# Designing an antibody Fv against a Geobacteraceae ribosome-associated protein

The target is a ribosome-associated protein from Geobacteraceae: MKIDTDYIKLDSFLKMVDVASSGGEAKVLIATGAVRVNGAEEKRRGRKLYPGDRVDAAGETFLVEGPSHGEADVP

The starting Fv, numbered sequentially along each chain: VH: QVQLQQSAAELARPGASVKMSCKASGYTFTSYYIHWIKQRPGQGLEWIGYIVPGNDYTEYNQKFRDKTTLTADKSSSTAYMQLSSLTSEDSAVYYCARSYDGGDVGDYWGQGTLVTVSA VL: QAVVTQESALTTSPGETVTLTCRSSTGAVDEDDYANWVQEKPDHLFTGLIGGTSDRVPGVPARFSGSLIGDKAALTITGAQTEDEAIYFCALRYKGVWVFGGGTKLTVL

Folding the sequences together gives this model.
């Protein structure tokens, strides 16, 4: 999932990837230990995610990608 | 205890390539970033980029994008940096450093690999 | 291009408090610049001291503290010791790219 900024907060990311429909839902999911970042349980909804971070939630894995990370468009 | 052990010094000719290693121990290799930093005498430190060994994701300082290739081998807990098309400007000590958070540049650093490019 | 500027050299004495500064050419340094401080001792021995402006790396002595002072990031050594003689680099994160300062040579006499 590509982000337009230097980082995104975990609760915002879960909304962006449609794992949570609201900030309240994201907060609950994170607080209950259902979310992992880079293989470790994360309970901080304000955890900053940077390009290259992995988020495991809802049985899926999502990659945080930077706006221009060097995968050139191959014409 | 955390350790980053870097490969031995390299002596190379202009136009060649070198590949150096950074072997991690004492922590979960796939949960941390590995940064690479260049130090030339009188030039200070320059950040080259990082790799996330858990998924091979890389970010480069644009200055070094065409010079460097970052890779990792999870099975050996080793990160690699290759320098291509060597010139005298590439003579430096190169460090690897780990960080847990993308807002940090490194808590533990390797001992450095000296690269000397000489005709 | 961002330029990060540090004092070239500072001299202090054992027991004194000394403050090293880190300035950005792009403006005032704040929490979103992620000031990091790294120590280099002889024979290229690098150790991280401070991340995220003020977060001390575990195991780093409590005499090292990071802060924002005015428009600059600062590393303060409260009660300097002779083993603190080293070169200290700051790094700022600008648009996903880390930029190091030129380093401050601290002499403790």
């Amino acid at each position: 999932m590509k982000i337009d900024t230097d980082y995104i907060k975990l609760d915002s990311f879960l909304k962006m990837v449609d794992v949570a429909s609201s900030g309240g839902e994201a907060k609950v999911l994170i607080a209950t230990g259902a979310v992992r970042v880079n293989g470790a349980e994360e309970k901080r909804r304000g955890r900053k995610l940077y390009p290259g971070d992995r988020v495991d939630a809802a049985g899926e894995t999502f990659l945080v990608e930077g706006p221009s990370h060097g995968e050139a468009d191959v014409p | 205890q955390v350790q980053l052990q870097q490969s031995a010094a390299e002596l190379a000719r202009p136009g060649a390539s070198v590949k150096m290693s950074c072997k991690a121990s004492g922590y979960t290799f796939t949960s941390y970033y590995i940064h690479w930093i260049k130090q030339r005498p009188g030039q200070g430190l320059e950040w080259i980029g990082y790799i996330v060994p858990g998924n091979d994701y890389t970010e480069y300082n644009q200055k070094f994008r065409d010079k460097t290739t970052l890779t990792a081998d999870k099975s050996s807990s080793t990160a690699y940096m290759q320098l291509s098309s060597l010139t005298s400007e590439d003579s430096a000590v190169y460090y690897c450093a780990r960080s847990y958070d993308g807002g940090d540049v490194g808590d533990y650093w390797g001992q450095g690999t000296l690269v000397t490019v000489s005709a | 291009q961002a330029v990060v500027t540090q004092e070239s050299a500072l001299t202090t004495s054992p027991g004194e408090t000394v403050t090293l500064t880190c300035r950005s050419s792009t403006g005032a340094v704040d929490e979103d610049d992620y000031a990091n401080w790294v120590q280099e001792k002889p024979d290229h021995l690098f150790t991280g001291l401070i991340g995220g402006t003020s977060d001390r790396v575990p195991g780093v002595p409590a005499r090292f503290s990071g802060s924002l002072i005015g428009d600059k990031a600062a590393l303060t050594i409260t009660g300097a010791q002779t083993e603190d003689e080293a070169i200290y680099f700051c790094a700022l994160r600008y648009k996903g790219v880390w930029v190091f300062g030129g380093g401050t040579k601290l002499t403790v006499l």

All structures and binding outcomes here are computational predictions, and none has been measured.

## The heavy-chain loops

The first design combines VH Y33K, G54I, Y100S and D101Y. VH Tyr33 hydrogen-bonds to the target's Asp53, while the others only graze the surface. (Binder residues carry VH or VL throughout; unlabelled residues are the target's.) The modelled interface deteriorates, and no reliable pose emerges. Lysine might seem a natural partner for Asp53, but in this combination it apparently cannot stand in for tyrosine.

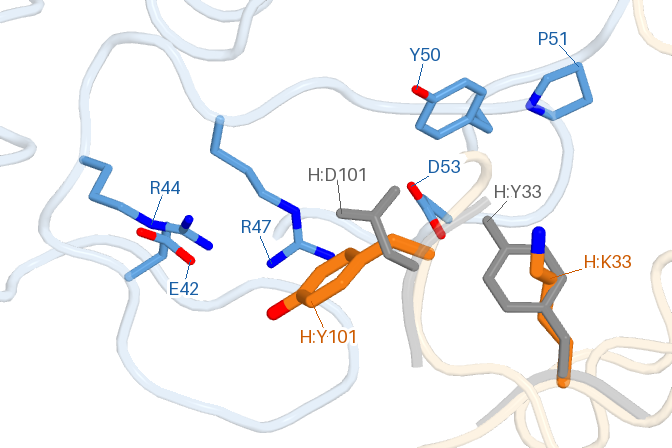
VH Y33K and D101Y overlaid on the parent pose near Arg47, Tyr50 and Asp53, with old side chains gray, new ones orange and target residues blue. The close-ups each come from a single predicted structure, whose polar contacts are dashed; only those that persist from model to model count as bonds in the text.

Next come VH Y57I, T58D and G103A. VH Tyr57 lies against Pro51, Gly52, Leu63, Glu65 and His69 and hydrogen-bonds to the Gly66 backbone; the other two make glancing contacts. The design comes out behind in the prediction, with its placement uncertain. Isoleucine offers neither a broad ring nor a hydroxyl, which may be the cost.

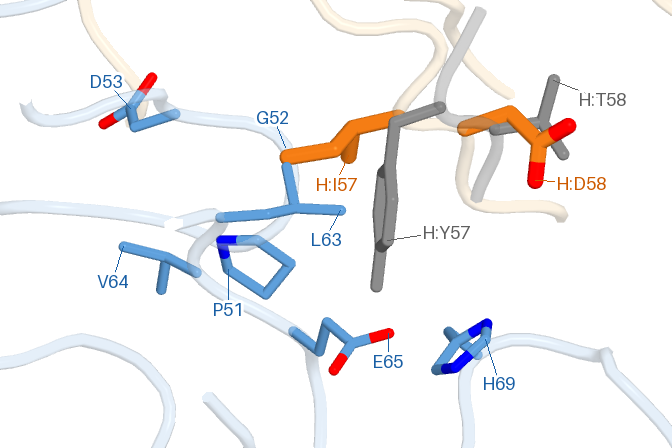
VH Y57I and T58D overlaid on the parent pose beside Pro51, Leu63 and His69.

VH S31T, G54A, N55G and Y57V change that same tyrosine, along with VH Ser31 and Asn55, which hydrogen-bond to the backbones of Asn38 and Gly52. The set is predicted to be deleterious and gives no dependable pose. Shrinking VH positions 55 and 57 together probably strips too much surface from CDR-H2.

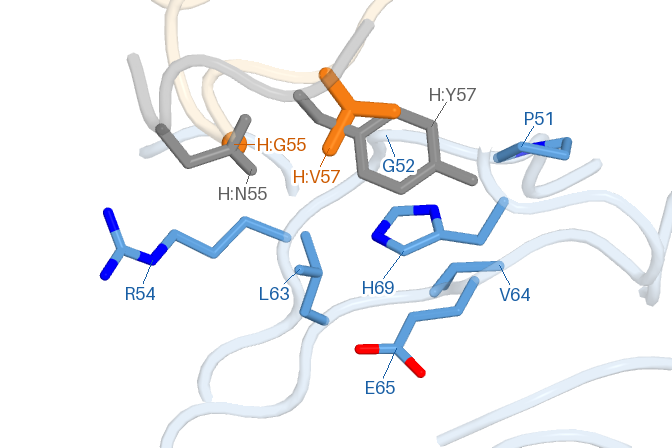
VH Y57V and N55G near Gly52, Arg54 and Leu63.

VH T30D and Y33V are paired with VL K95R and G96R. VH Tyr33 holds Asp53, VH Thr30 brushes Arg54, and both VL residues brush Asp6. The modelled interface deteriorates sharply. Without a trustworthy structure the cause is open, though valine cannot supply the tyrosine's hydrogen bond.

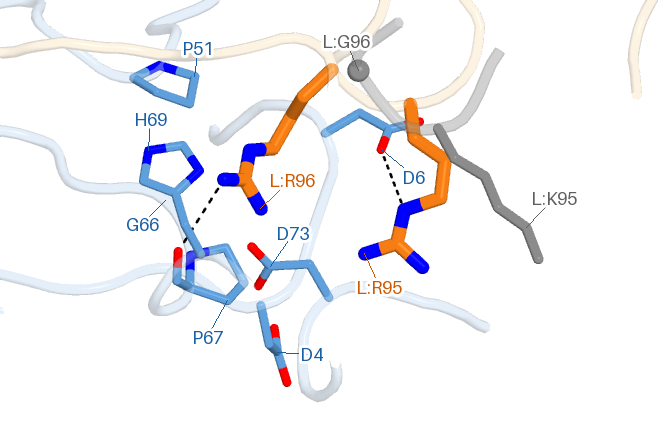
VL G96R and K95R with Asp4 and Asp6 among the target residues shown.

VH S31Y and G102D replace the serine bonded to Asn38 and a glycine at the edge of Tyr50. This is computed to be strongly unfavorable, and the binder finds no convincing position. An aspartate may crowd CDR-H3, but the two swaps cannot be separated here.

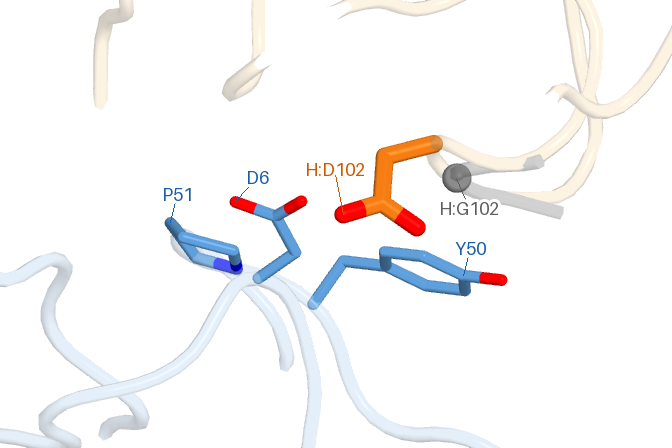
VH G102D overlaid on the parent pose near Asp6, Tyr50 and Pro51.

VH Y50F and Y57H alter tyrosines that hydrogen-bond to the backbones of Pro51 and Gly66, respectively. The design falls far behind in the prediction, with no settled pose. Both positions stay aromatic, which suggests that the hydroxyls or the exact ring shape matter.

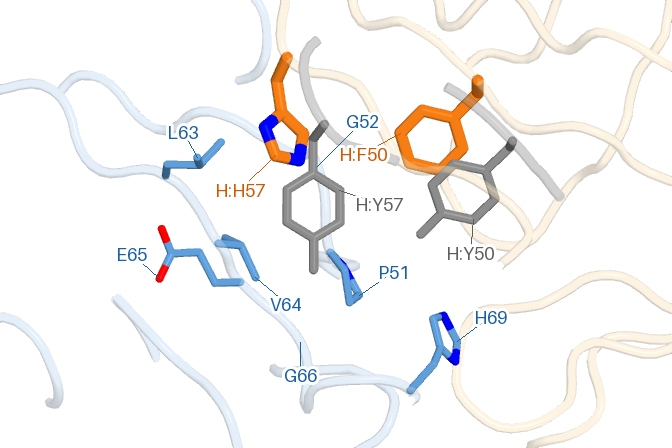
VH Y57H and Y50F around Pro51, Gly52 and Gly66.

## CDR-H2 and the target's C-terminal stretch

VH S31Y returns, now with VH E59W and VL A35V. VH Ser31 bonds to Asn38, VH Glu59 rests on Pro51, and VL Ala35 has no steady contact. The modelled interface improves, and this becomes the parent sequence. VH Tyr31 packs on Gly39 and Ala40, while VH Trp59 spreads over Pro51, Gly66, Pro67 and Gly70 through Ala72. VH Tyr60 and Arg65 also reach this tail. Prolines and glycines make a good seat for a flat indole, so the tryptophan is a plausible contributor. Tyrosine at VH 31 is evidently tolerated, shifting suspicion for the earlier loss toward VH G102D.

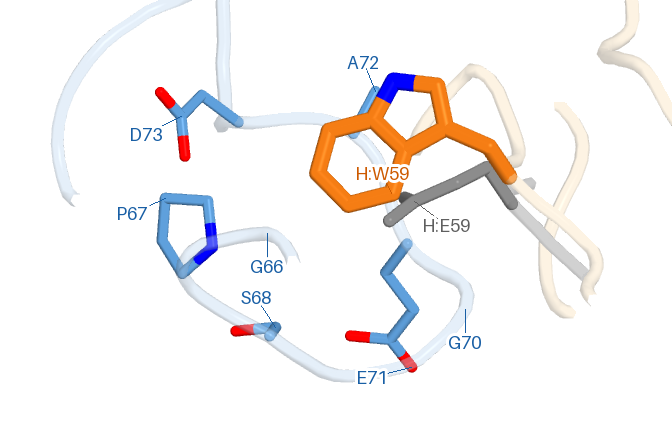
VH E59W beside Gly66, Pro67 and Gly70 through Ala72.

The following design carries VH N55Y and Y100T with VL E31D and Y94L. VH Asn55 bonds to the Gly52 backbone, VH Tyr100 skims Ala40, Arg44 and Arg47, and neither VL residue has a stable contact. The swaps are predicted to be beneficial, and all pass into the parent sequence. In a shifted pose, VH Tyr55 packs on Arg54 and Leu63, VH Tyr33 engages Gly52, and VH Tyr31 leaves Gly39 and Ala40 for a backbone hydrogen bond to Arg54. Covering leucine and the aliphatic part of arginine with a ring may explain some of the gain.

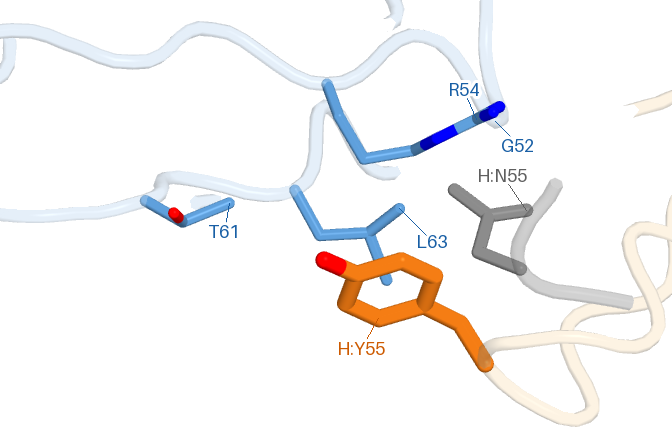
VH N55Y next to Arg54, Thr61 and Leu63.

## CDR-H3 and the light-chain edge

VH Y50F, D101E and G103R act on the hydrogen bond to Pro51, a salt bridge to Arg47 and a passing contact with Tyr50, respectively. The result is computed to be unfavorable. The pose moves, and although VH Glu101 keeps the salt bridge, VH Phe50 loses the hydrogen bond and VL Asp32 releases Lys48. VH Arg103 packs on Tyr50 but sits near Arg44, where repulsion is likely.

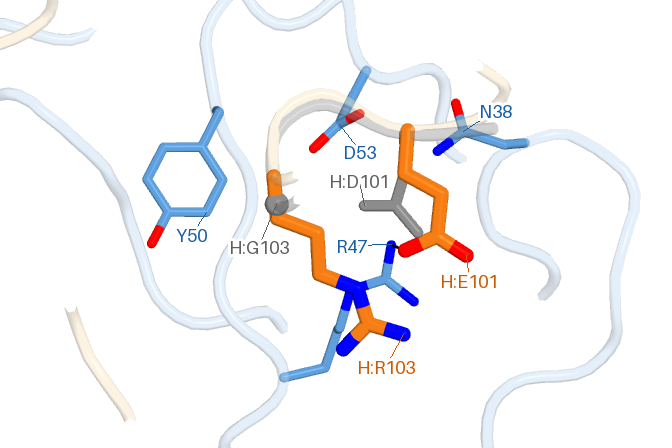
VH D101E and G103R near Asn38, Arg47, Tyr50 and Asp53.

VH Y33D, VH D101Y and VL K95D replace the tyrosine bonded to Gly52 and Asp53, the aspartate paired with Arg47 and a lysine grazing Asp6. The design comes out behind in the prediction. The binder repositions, forming salt bridges from VH Asp33 to Arg54 and from VL Asp32 to Arg44, but losing backbone hydrogen bonds to Arg54, Asp53 and Lys48. The new charge pairs apparently do not repay the disrupted network.

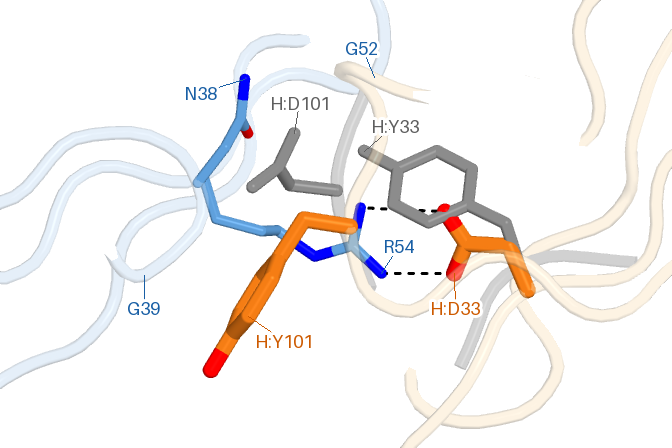
VH Y33D and D101Y near Gly39, Gly52 and Arg54, with the old binder overlaid on the new pose.

VH G102L and VL D32Y change residues whose backbones hydrogen-bond to Asp53 and Lys48, respectively. The modelled interface deteriorates. VH Leu102 packs on Gly52 and Asp53 without that bond, while VL Tyr32 keeps its own and adds packing on Gly46. Glycine may be what lets CDR-H3 bring its backbone close enough.

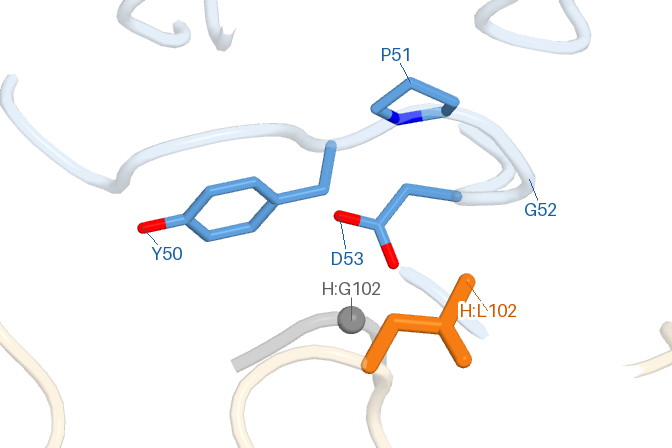
VH G102L beside Gly52 and Asp53.

Then come VH Y57F, VL R93Q and VL G96R. VH Tyr57 still bonds to Gly66, VL Arg93 leans on Tyr50, and VL Gly96 lies at the fringe of Asp6. They are predicted to be strongly deleterious, leaving no credible pose. The missing hydroxyl is one suspect, but VL G96R also featured in an earlier large loss.

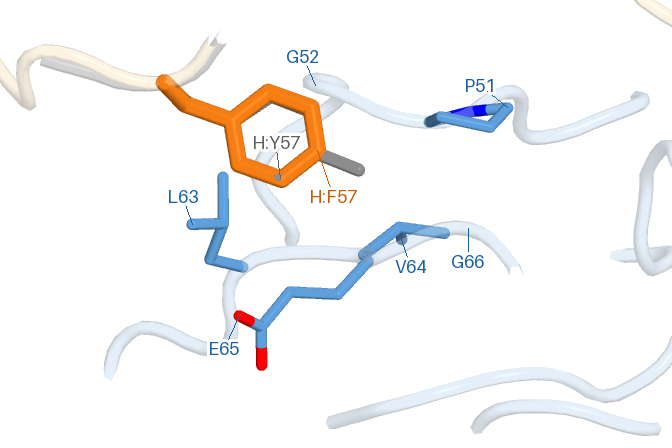
VH Y57F overlaid on the parent pose near Pro51, Leu63 and Gly66.

## The loops around the contact surface

VH F29V and VL V97L involve residues with no lasting target contact. The pair is predicted to be neutral, and the parent sequence stays. Neither new side chain engages the target, and VH Tyr31 merely trades its hydrogen bond to Arg54 for packing.

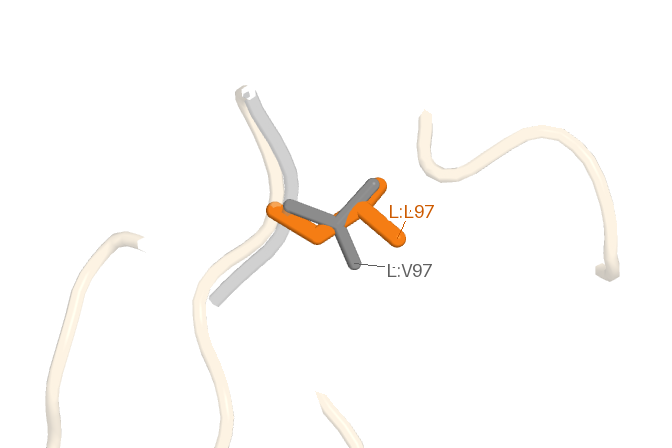
VL V97L, with no target residue close enough to draw.

VH G102K and G103N accompany VL Y34H. The glycines bond to Asp53 and skim Tyr50, respectively, and VL Tyr34 packs on Lys48 and Tyr50. This combination is computed to be unfavorable. The pose shifts, and VH Asn103 and VL His34 both contact Tyr50, but VH Lys102 only packs on Asp53. As with leucine, the lost backbone bond may outweigh the added contact.

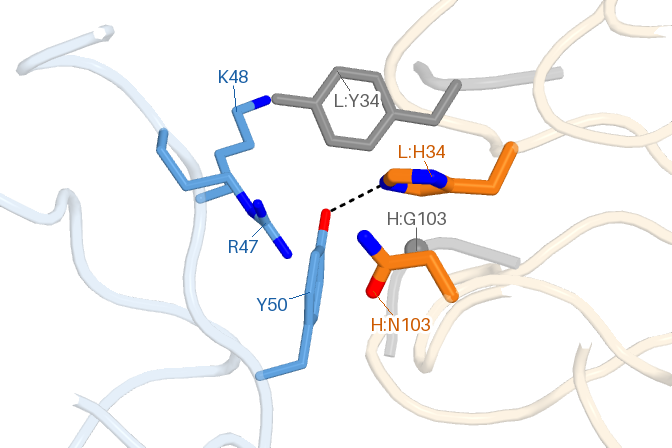
VL Y34H and VH G103N near Arg47, Lys48 and Tyr50.

VH T30D and VL W98H change two residues that have no steady hold on the target. The design comes out ahead in the prediction and becomes the parent sequence. Neither new residue makes a stable contact, yet VH Tyr31 packs on Arg54, VH Asp101 bonds to Asn38, and VL Asp33 pairs with Lys48 as VL Asp32 and Tyr34 lose contacts there. Any benefit is presumably indirect.

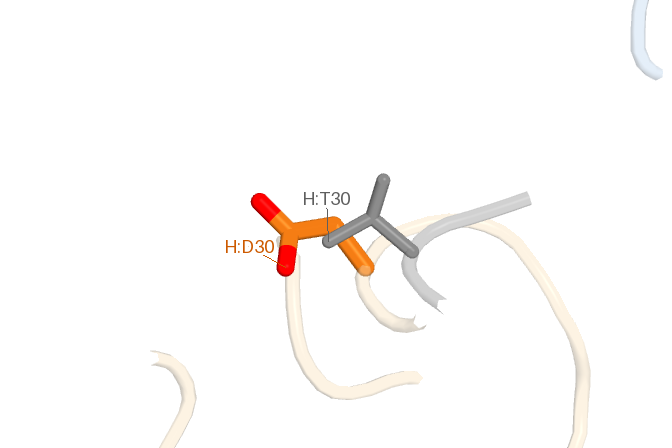
VH T30D, with no target residue within drawing range.

VH Y32H, VL D30E and VL D55N likewise alter positions without persistent contacts. The modelled interface improves, and all three are carried forward. The only new interaction is a salt bridge from VL Asp32 to Lys48. Subtle loop adjustment could be responsible, but the contacts do not show which swap matters.

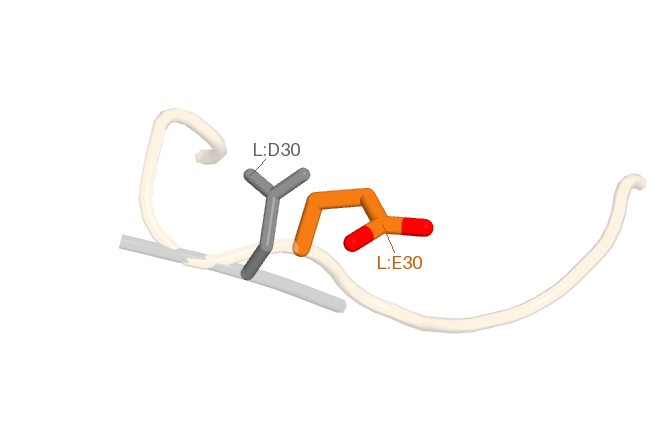
VL D30E, with no target residue near enough to show.

## The centre of the interface

VH Y33R, Y55L and D101Q replace the tyrosine bonded to Pro51 through Asp53, the ring on Arg54 and Leu63, and the aspartate holding Asn38 and Arg47. The prediction puts this design far behind, without a reliable pose. Removing several anchors at once probably leaves too little to orient the Fv.

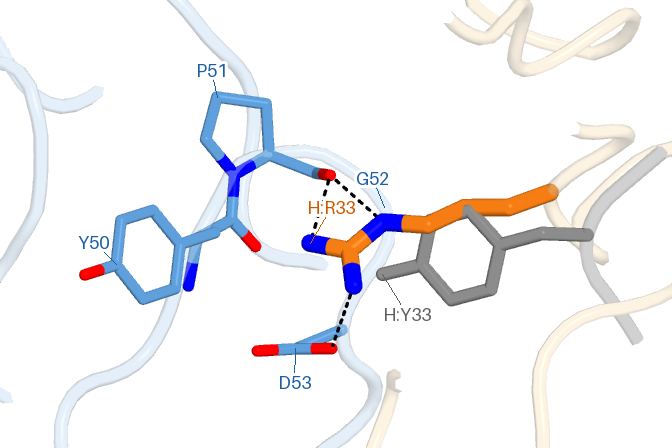
VH Y33R beside Tyr50, Pro51, Gly52 and Asp53.

VH V52K and D101R are combined with VL Y34I. VH Val52 packs on Gly52, VH Asp101 holds Asn38 and Arg47 despite lying near Asp53, and VL Tyr34 bonds to Arg47 and packs on Tyr50. The set is computed to be highly unfavorable. In the displaced pose VH Lys52 bonds to Asn38 and Gly52, but both links to Arg47 disappear and VH Arg101 approaches Arg44. Reversing the charge beside this basic patch is a likely penalty.

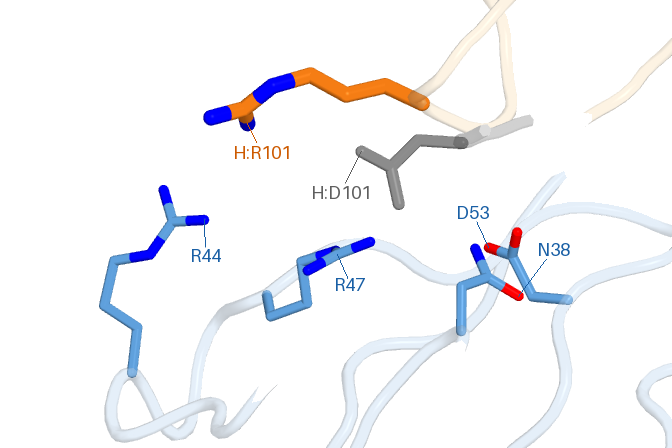
VH D101R among Asn38, Arg44, Arg47 and Asp53.

## What the target favors

The best design is the parent sequence reached with VH Y32H, VL D30E and VL D55N, which has a confidently modelled interface and comes out far ahead of the start in the prediction: VH: QVQLQQSAAELARPGASVKMSCKASGYTFDYHYIHWIKQRPGQGLEWIGYIVPGYDYTWYNQKFRDKTTLTADKSSSTAYMQLSSLTSEDSAVYYCARSTDGGDVGDYWGQGTLVTVSA VL: QAVVTQESALTTSPGETVTLTCRSSTGAVEDDDYVNWVQEKPDHLFTGLIGGTSNRVPGVPARFSGSLIGDKAALTITGAQTEDEAIYFCALRLKGVHVFGGGTKLTVL

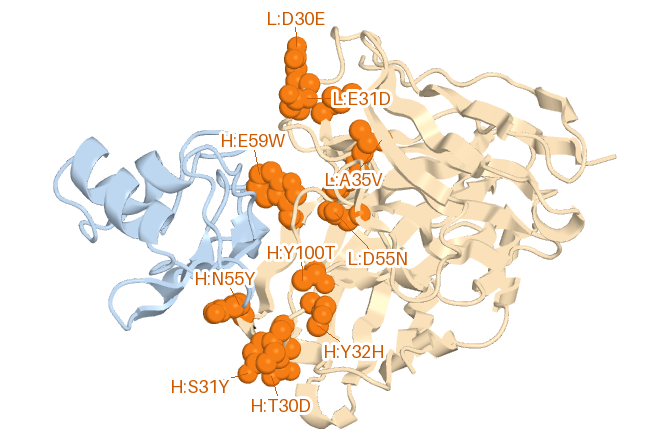
The final complex, with the target pale blue, the binder pale orange and side chains that differ from the start as orange spheres.

The predictions favor an aromatic heavy-chain surface over Pro51 through Arg54 and Leu63 through His69. Tyrosines at VH 33, 50 and 57 combine packing with hydrogen bonds to the target's backbone, and every design that replaces one falls behind. Tyrosines at VH 31 and 55 cover Arg54, and tryptophan at VH 59 covers Pro51 and Pro67.

Along the basic edge, they favor aspartate at VH 101 for Arg47, aspartates at VL 32 and 33 for Lys48, and VL Tyr34 and Arg93 against Tyr50. Glycine appears to suit VH 102, whose backbone bonds to Asp53.

The modelled results argue against removing the central tyrosine hydroxyls, enlarging the CDR-H3 glycines or bringing positive charge near Arg44. Because every design changes several residues, these preferences remain inferences from combinations.